# Substitutions in a minibinder against YnfB

Our target is the UPF0482 protein YnfB from Escherichia coli.

Target sequence: ETNKLVIESGDSAQSRQRAAMEKEQWNDTRNLRQKVNKRTEKEWDKADAAFDNRDKCEQSANINAYWEPNTLRCLDRRTGRVIIP

Starting minibinder: NNSDVIKFRAEVSEYKKDFKSKTNKIYRKYELALKILKTSSSKEEKREAKEKKEELEDELEEAFEDISEILKGNEFFKGLYNQ

Backbone model:
Amino acid sequence: ETNKLVIESGDSAQSRQRAAMEKEQWNDTRNLRQKVNKRTEKEWDKADAAFDNRDKCEQSANINAYWEPNTLRCLDRRTGRVIIP
Amino acid sequence: NNSDVIKFRAEVSEYKKDFKSKTNKIYRKYELALKILKTSSSKEEKREAKEKKEELEDELEEAFEDISEILKGNEFFKGLYNQ
Repeated sequence: ETNKLVIESGDSAQSRQRAAMEKEQWNDTRNLRQKVNKRTEKEWDKADAAFDNRDKCEQSANINAYWEPNTLRCLDRRTGRVIIP
Repeated sequence: NNSDVIKFRAEVSEYKKDFKSKTNKIYRKYELALKILKTSSSKEEKREAKEKKEELEDELEEAFEDISEILKGNEFFKGLYNQ
């Protein structure tokens, strides 16, 4: 039954056009779902990374490392620049 | 600090359950609209299906924006949003 419409049409050009339209509609649905999921997971991943960066900064052996909570950055207290602890 | 991460992840988990249910309903209606666009010989039906498709895309965008509200309401991220 899965190939019924292709076989019954008997017109390979029309069948290819119909298959292309079905693939495009399926891709639109899939692309939309992937866009939404990717966008949401990106936000959650940024949040998790920020928590990890705080831990690394506060646990660093670098005595000049300082976590700035308003900008969520690890800074060098001598220079005020972002560092990788 | 572990307590703020745990609280945030619990809030995210609760949101994901509701978000999945809400968006799955939208996706099912979206797929139906796409099938009408593909199979209908009626220009009127295709026009209505296209309008429905666009409405559903707007509903998805609104649901996505709720995620920003979770982040803006969290004390850890508050400073990034000028709170």

Every structure and outcome we discuss is a computed prediction, with nothing measured at the bench.

## 1. R9->Y

We begin in the binder's first helix with R9->Y, which is predicted to weaken binding. The arginine forms a salt bridge with target D48, something neutral tyrosine cannot do. That may be the cost, but the variant cannot be placed reliably on the target.

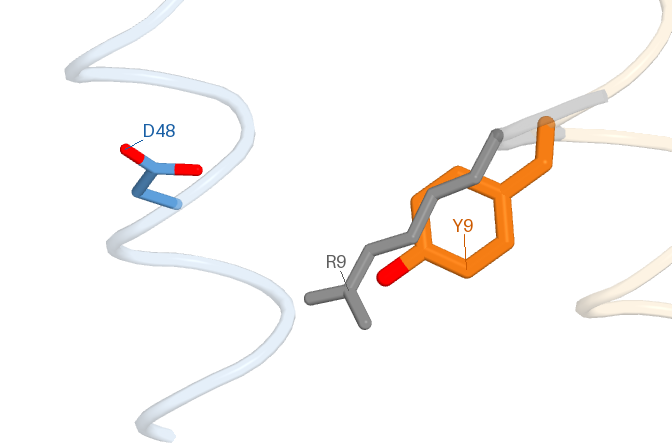
R9->Y beside target D48, with the old side chain in gray, the new one in orange and the target's residues in blue. These views use one predicted model apiece and draw its polar contacts as dashes; some don't hold up in repeat predictions, and the text doesn't count them.

## 2. F77->M

In the binder's loop, F77->M is predicted to be damaging. Phenylalanine rests against target A47, F51 and L72, a hydrophobic patch that plausibly prefers a rigid ring to a flexible chain. Where the methionine sits is uncertain.

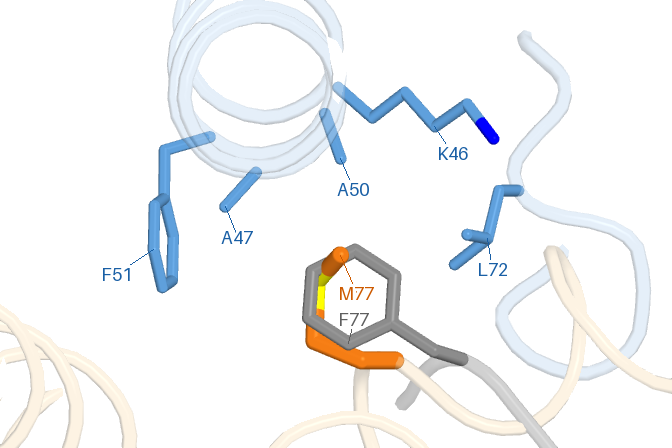
F77->M among target K46, A47, A50, F51 and L72.

## 3. K35->Q/E57->R/I67->Y

The predicted effect of K35->Q/E57->R/I67->Y is negative. Of these binder residues, only I67 in the second helix is well engaged, against target T40, E43 and W44. Tyrosine might crowd that spot, but with three substitutions and no dependable model of the complex, we cannot assign blame.

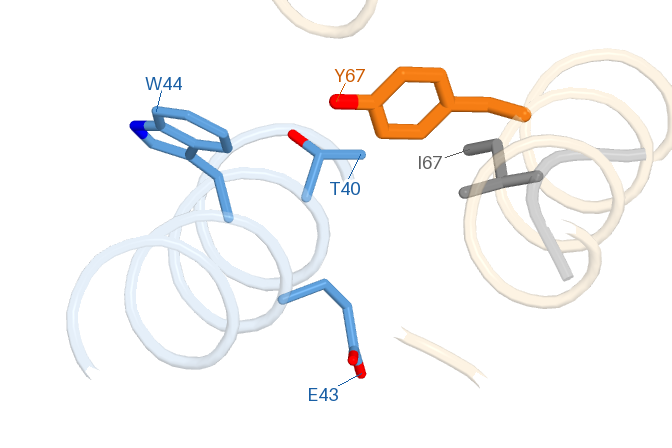
I67->Y with target T40, E43 and W44.

## 4. F8->A/Y15->L/E31->A

With F8->A/Y15->L/E31->A in the first helix, the design is predicted to bind more tightly. It replaces the start as the parent, the best design so far, on which we build.

Binder F8 lies against target W44, A47 and F51, whereas alanine reaches only F51. Binder L15 keeps the tyrosine's contact with target W44. Binder E31 only grazes target W26 and T29, while A31 settles against target Q25. Smaller side chains may let the helix seat better despite lost salt bridges, though the credit belongs to the group.

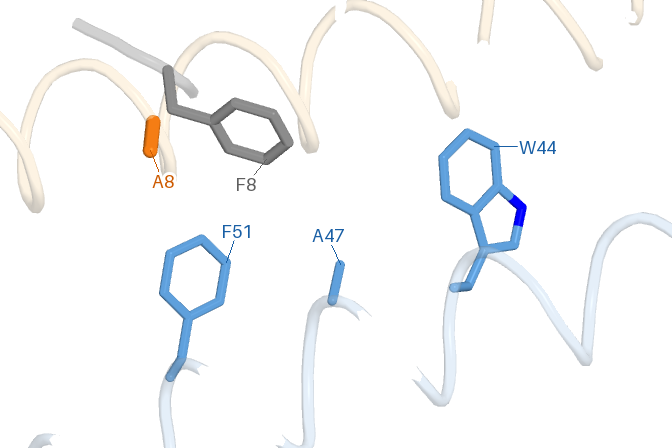
F8->A with target W44, A47 and F51.

## 5. Q83->L

At the binder's C-terminus, Q83->L is predicted to be tolerated, with no real gain, so we keep the parent. Glutamine has no lasting partner, while leucine meets target T71. A contact at a chain end may be too mobile to matter.

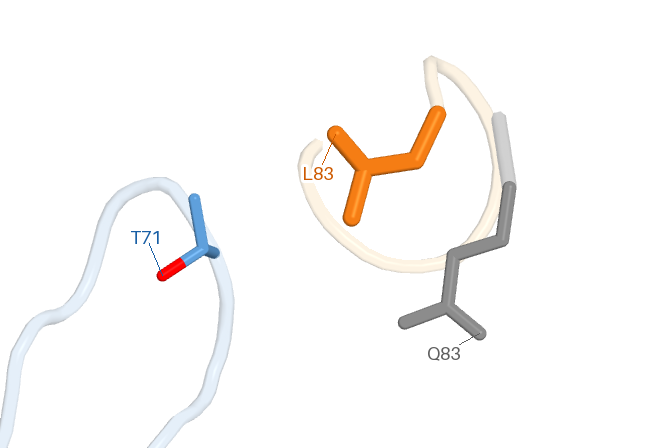
Q83->L beside target T71.

## 6. V12->F/S68->F/F76->S

The predicted effect of V12->F/S68->F/F76->S is neutral, and the parent stays. Binder F12 adds target A47 to the valine's W44 and F51, and binder position 68, previously unengaged, reaches target E43. In the loop, binder S76 gives up packing against target A50 and R54, but hydrogen-bonds to R54 and, through backbone, to target W67. Gains and losses may cancel.

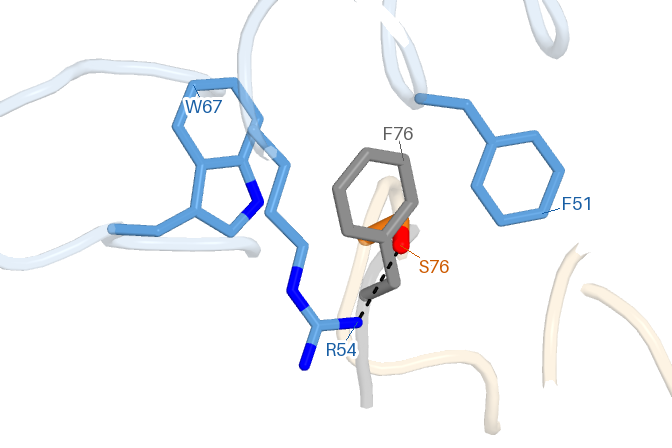
F76->S with target F51, R54 and W67, the old binder overlaid on the new pose.

## 7. V12->W

V12->W alone is level with the parent by the score and is not kept. Like valine, tryptophan touches target W44 and F51, and it also reaches A47 and hydrogen-bonds to D48. There seems to be room for a ring, but the contacts do not explain why it brings no benefit.

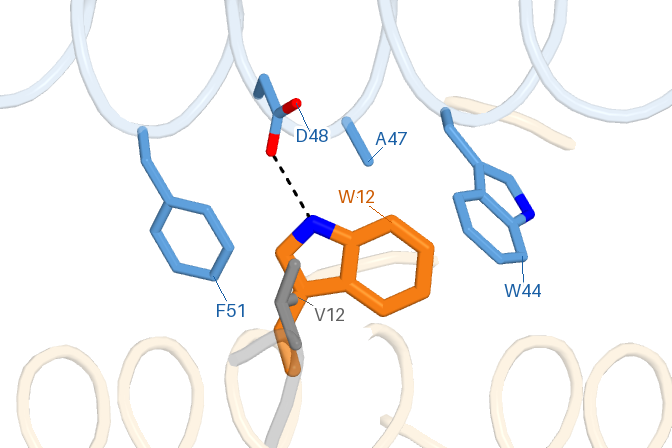
V12->W among target W44, A47, D48 and F51.

## 8. Y81->K

Y81->K is predicted to leave binding about the same, and the parent stands. This loop tyrosine hydrogen-bonds to target E43, while lysine finds no stable partner despite its complementary charge. We can infer that the bond contributes little.

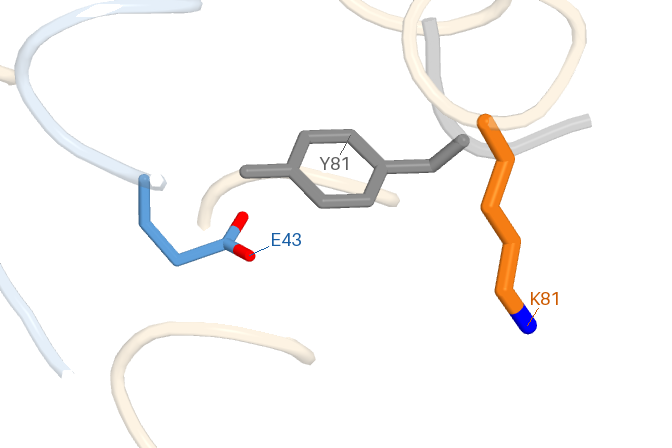
Y81->K with target E43.

## 9. V5->S/L32->E/K38->R

The variant V5->S/L32->E/K38->R is predicted to bind more weakly. Binder V5 leans on target F51 and R54, which the smaller, polar serine only brushes. Binder position 32 hardly engages in either form, and binder R38 preserves the lysine's salt bridge to target D28. Lost valine packing is our likeliest explanation, though it is not tested alone.

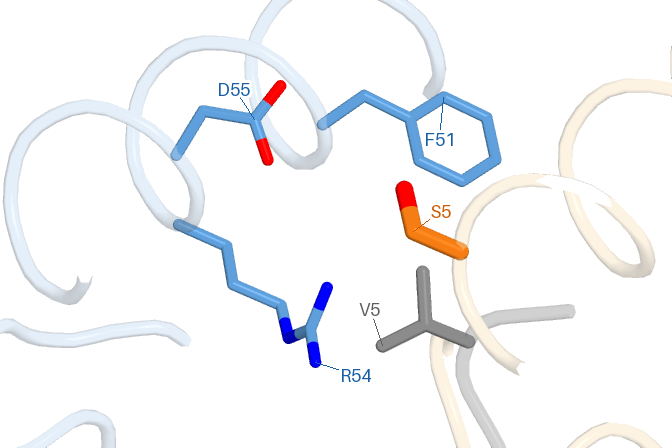
V5->S near target F51, R54 and D55.

## 10. S68->P

S68->P, in the second helix, is predicted to be advantageous and gives us a new parent. Neither residue makes steady contact with the target, so the effect is presumably indirect. Proline restricts the backbone and often bends or ends a helix, which could reposition its neighbors. Elsewhere, binder R9 gains salt bridges to target D48 and D52, and target W44 gains binder F19 while losing binder V12.

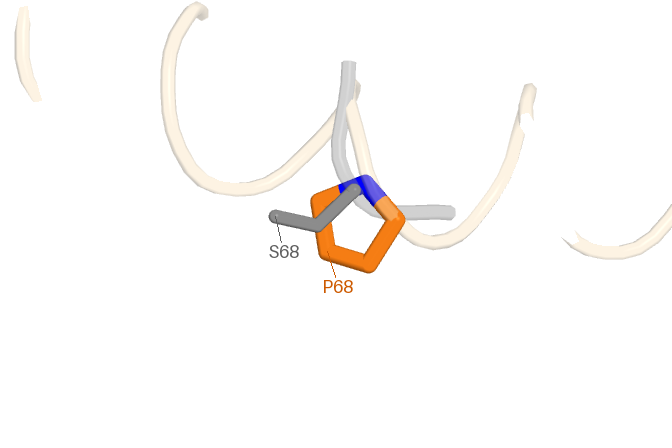
S68->P, with no target residue close enough to draw.

## 11. N2->D/L60->A

N2->D/L60->A is predicted to strengthen binding, and we carry both substitutions forward. At binder position 2, a hydrogen bond to the positively charged target R54 becomes a salt bridge. In the second helix, alanine still touches target L32 and V36, as leucine does. Binder K16 and K20 also gain salt bridges to target E41. Better charge pairing, a closer fit, or both could be responsible.

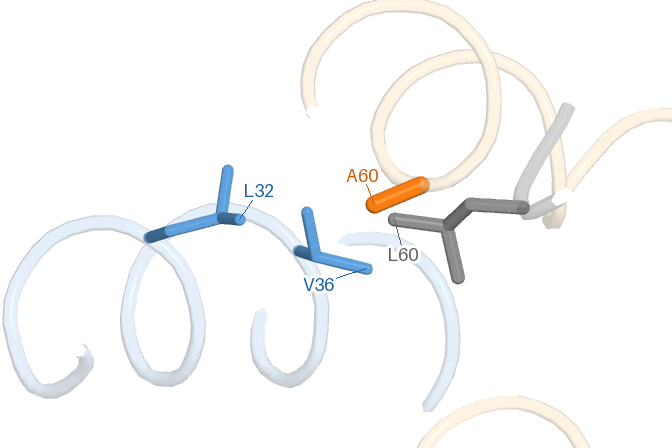
L60->A against target L32 and V36.

## 12. K35->Q/F76->S

The predicted effect of K35->Q/F76->S is strongly negative. Binder position 35 stays against target Q25 and adds a hydrogen bond. Binder F76, however, nestles among target A50, F51, R54, W67 and L72, and serine merely skims L72.

Emptying that site probably does the harm. Remember that F76->S is part of a neutral combination in round 6, on an earlier parent. There, the serine's hydrogen bonds and the added phenylalanines may compensate.

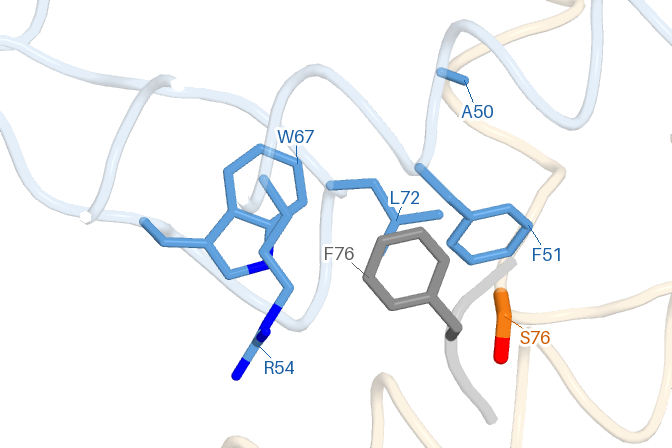
F76->S with target A50, F51, R54, W67 and L72.

## 13. Y30->Q/L34->A/F64->I

By the score, Y30->Q/L34->A/F64->I is slightly inferior. Binder position 30 keeps target T29 but loses L32, and position 34 shifts from target D28 to Q25. Binder position 64 holds target R39 while trading T40 for V36. All the smaller side chains still find partners, which may be why the cost is modest.

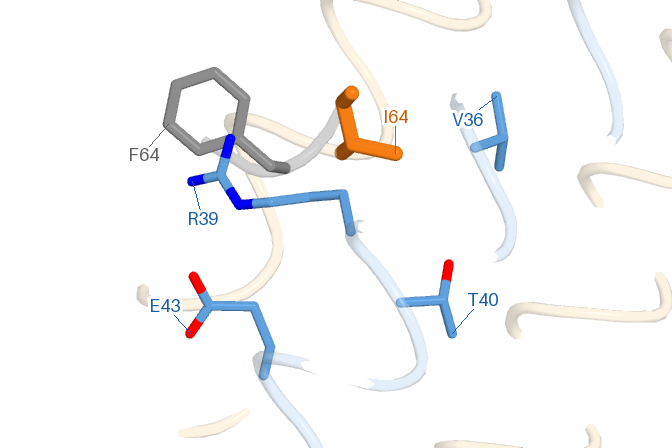
F64->I near target V36, R39, T40 and E43.

## 14. R9->K/F64->I/I67->V

Next comes R9->K/F64->I/I67->V, which is predicted to be damaging. Binder R9 bridges target D48 and D52 and hydrogen-bonds to the D48 backbone. Lysine, lacking arginine's broad guanidinium group, stays on target F51 but pairs with D55 instead. Binder I64 adds target V36, and binder V67 loses target T40. The cost could come from either helix.

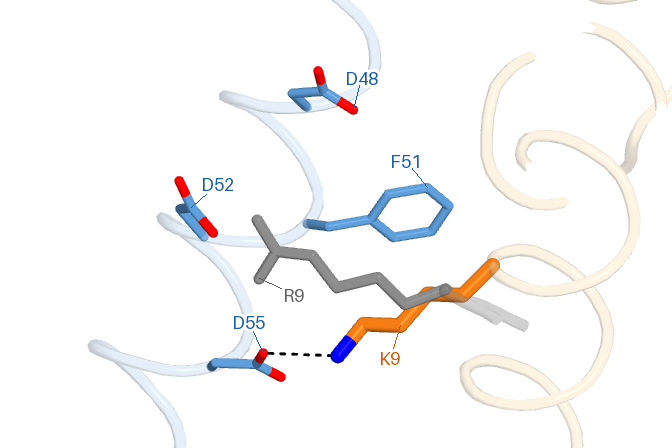
R9->K among target D48, F51, D52 and D55.

## 15. F19->I/F77->I

F19->I/F77->I is predicted to weaken binding. Binder position 19 keeps target W44 but loses T40, while position 77 keeps target A47, A50 and F51 but loses L72. Isoleucine is hydrophobic too, so the reach and flat shape of the rings may be what counts, echoing round 2.

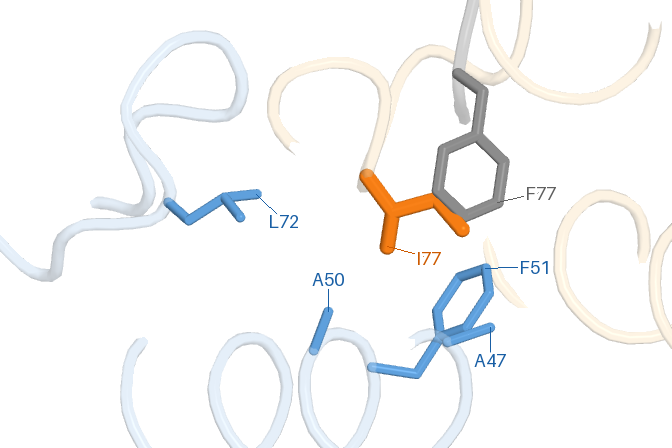
F77->I with target A47, A50, F51 and L72, the old binder overlaid on the new pose.

## 16. F64->I/I67->V

F64->I/I67->V is inferior to the parent by the score, so this pair from round 14 carries a cost even with binder R9 intact. Binder I64 retains target R39 and T40 and adds K35 and V36, while binder V67 retains target T40, E43 and W44. These local contacts do not explain the drop. In both rounds, though, binder K16 and K20 lose their salt bridges to target E41, suggesting a wider shift.

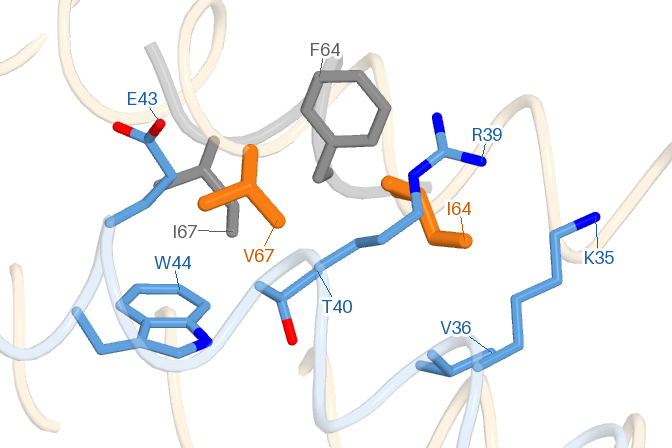
F64->I/I67->V with target K35, V36, R39, T40, E43 and W44.

## 17. R9->Y/K20->S/T23->S

With R9->Y/K20->S/T23->S, the design is predicted to bind far more weakly. Tyrosine keeps target F51 but forfeits the arginine's bonds to D48 and D52. Binder S20 loses the salt bridge to target E41, as does binder K16, and position 23 loses a faint contact with target N37. Removing positive charge opposite this acidic surface is the probable cause, consistent with round 1.

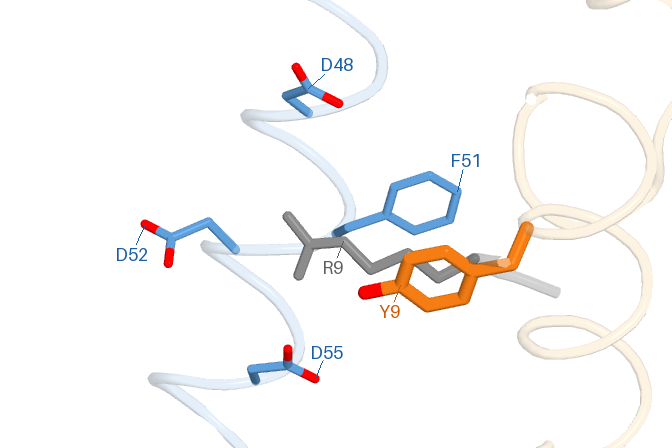
R9->Y near target D48, F51, D52 and D55.

## What YnfB asks of a binder

Our best design is the parent from round 11, carrying N2->D/F8->A/Y15->L/E31->A/L60->A/S68->P. It is far superior to the start by the score, and its interface is predicted with confidence.

Final sequence: NDSDVIKARAEVSELKKDFKSKTNKIYRKYALALKILKTSSSKEEKREAKEKKEELEDEAEEAFEDIPEILKGNEFFKGLYNQ

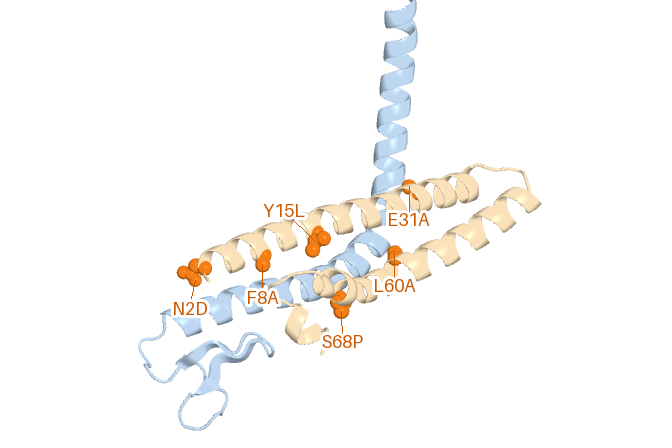
The final complex, with the target in pale blue, the binder in pale orange and side chains that differ from the start as orange spheres.

The predictions favor phenylalanines at binder loop positions 76 and 77, covering the hydrophobic patch around target F51 and L72. Along the helices, they favor keeping binder V5 against target F51, and binder F19, F64 and I67 along the target stretch from R39 to W44. They also favor matched charges: binder R9 with target D48 and D52, binder K16 and K20 with target E41, and binder D2 with target R54.

Smaller side chains at binder positions 8, 15, 31 and 60 do well in combination, and proline at 68 helps on its own, while extra bulk at 12 earns nothing. Much of our evidence comes from grouped substitutions, but the predictions argue against replacing the loop's phenylalanines, shrinking positions 64 and 67 together, or removing the positive charges that face the target's acidic residues.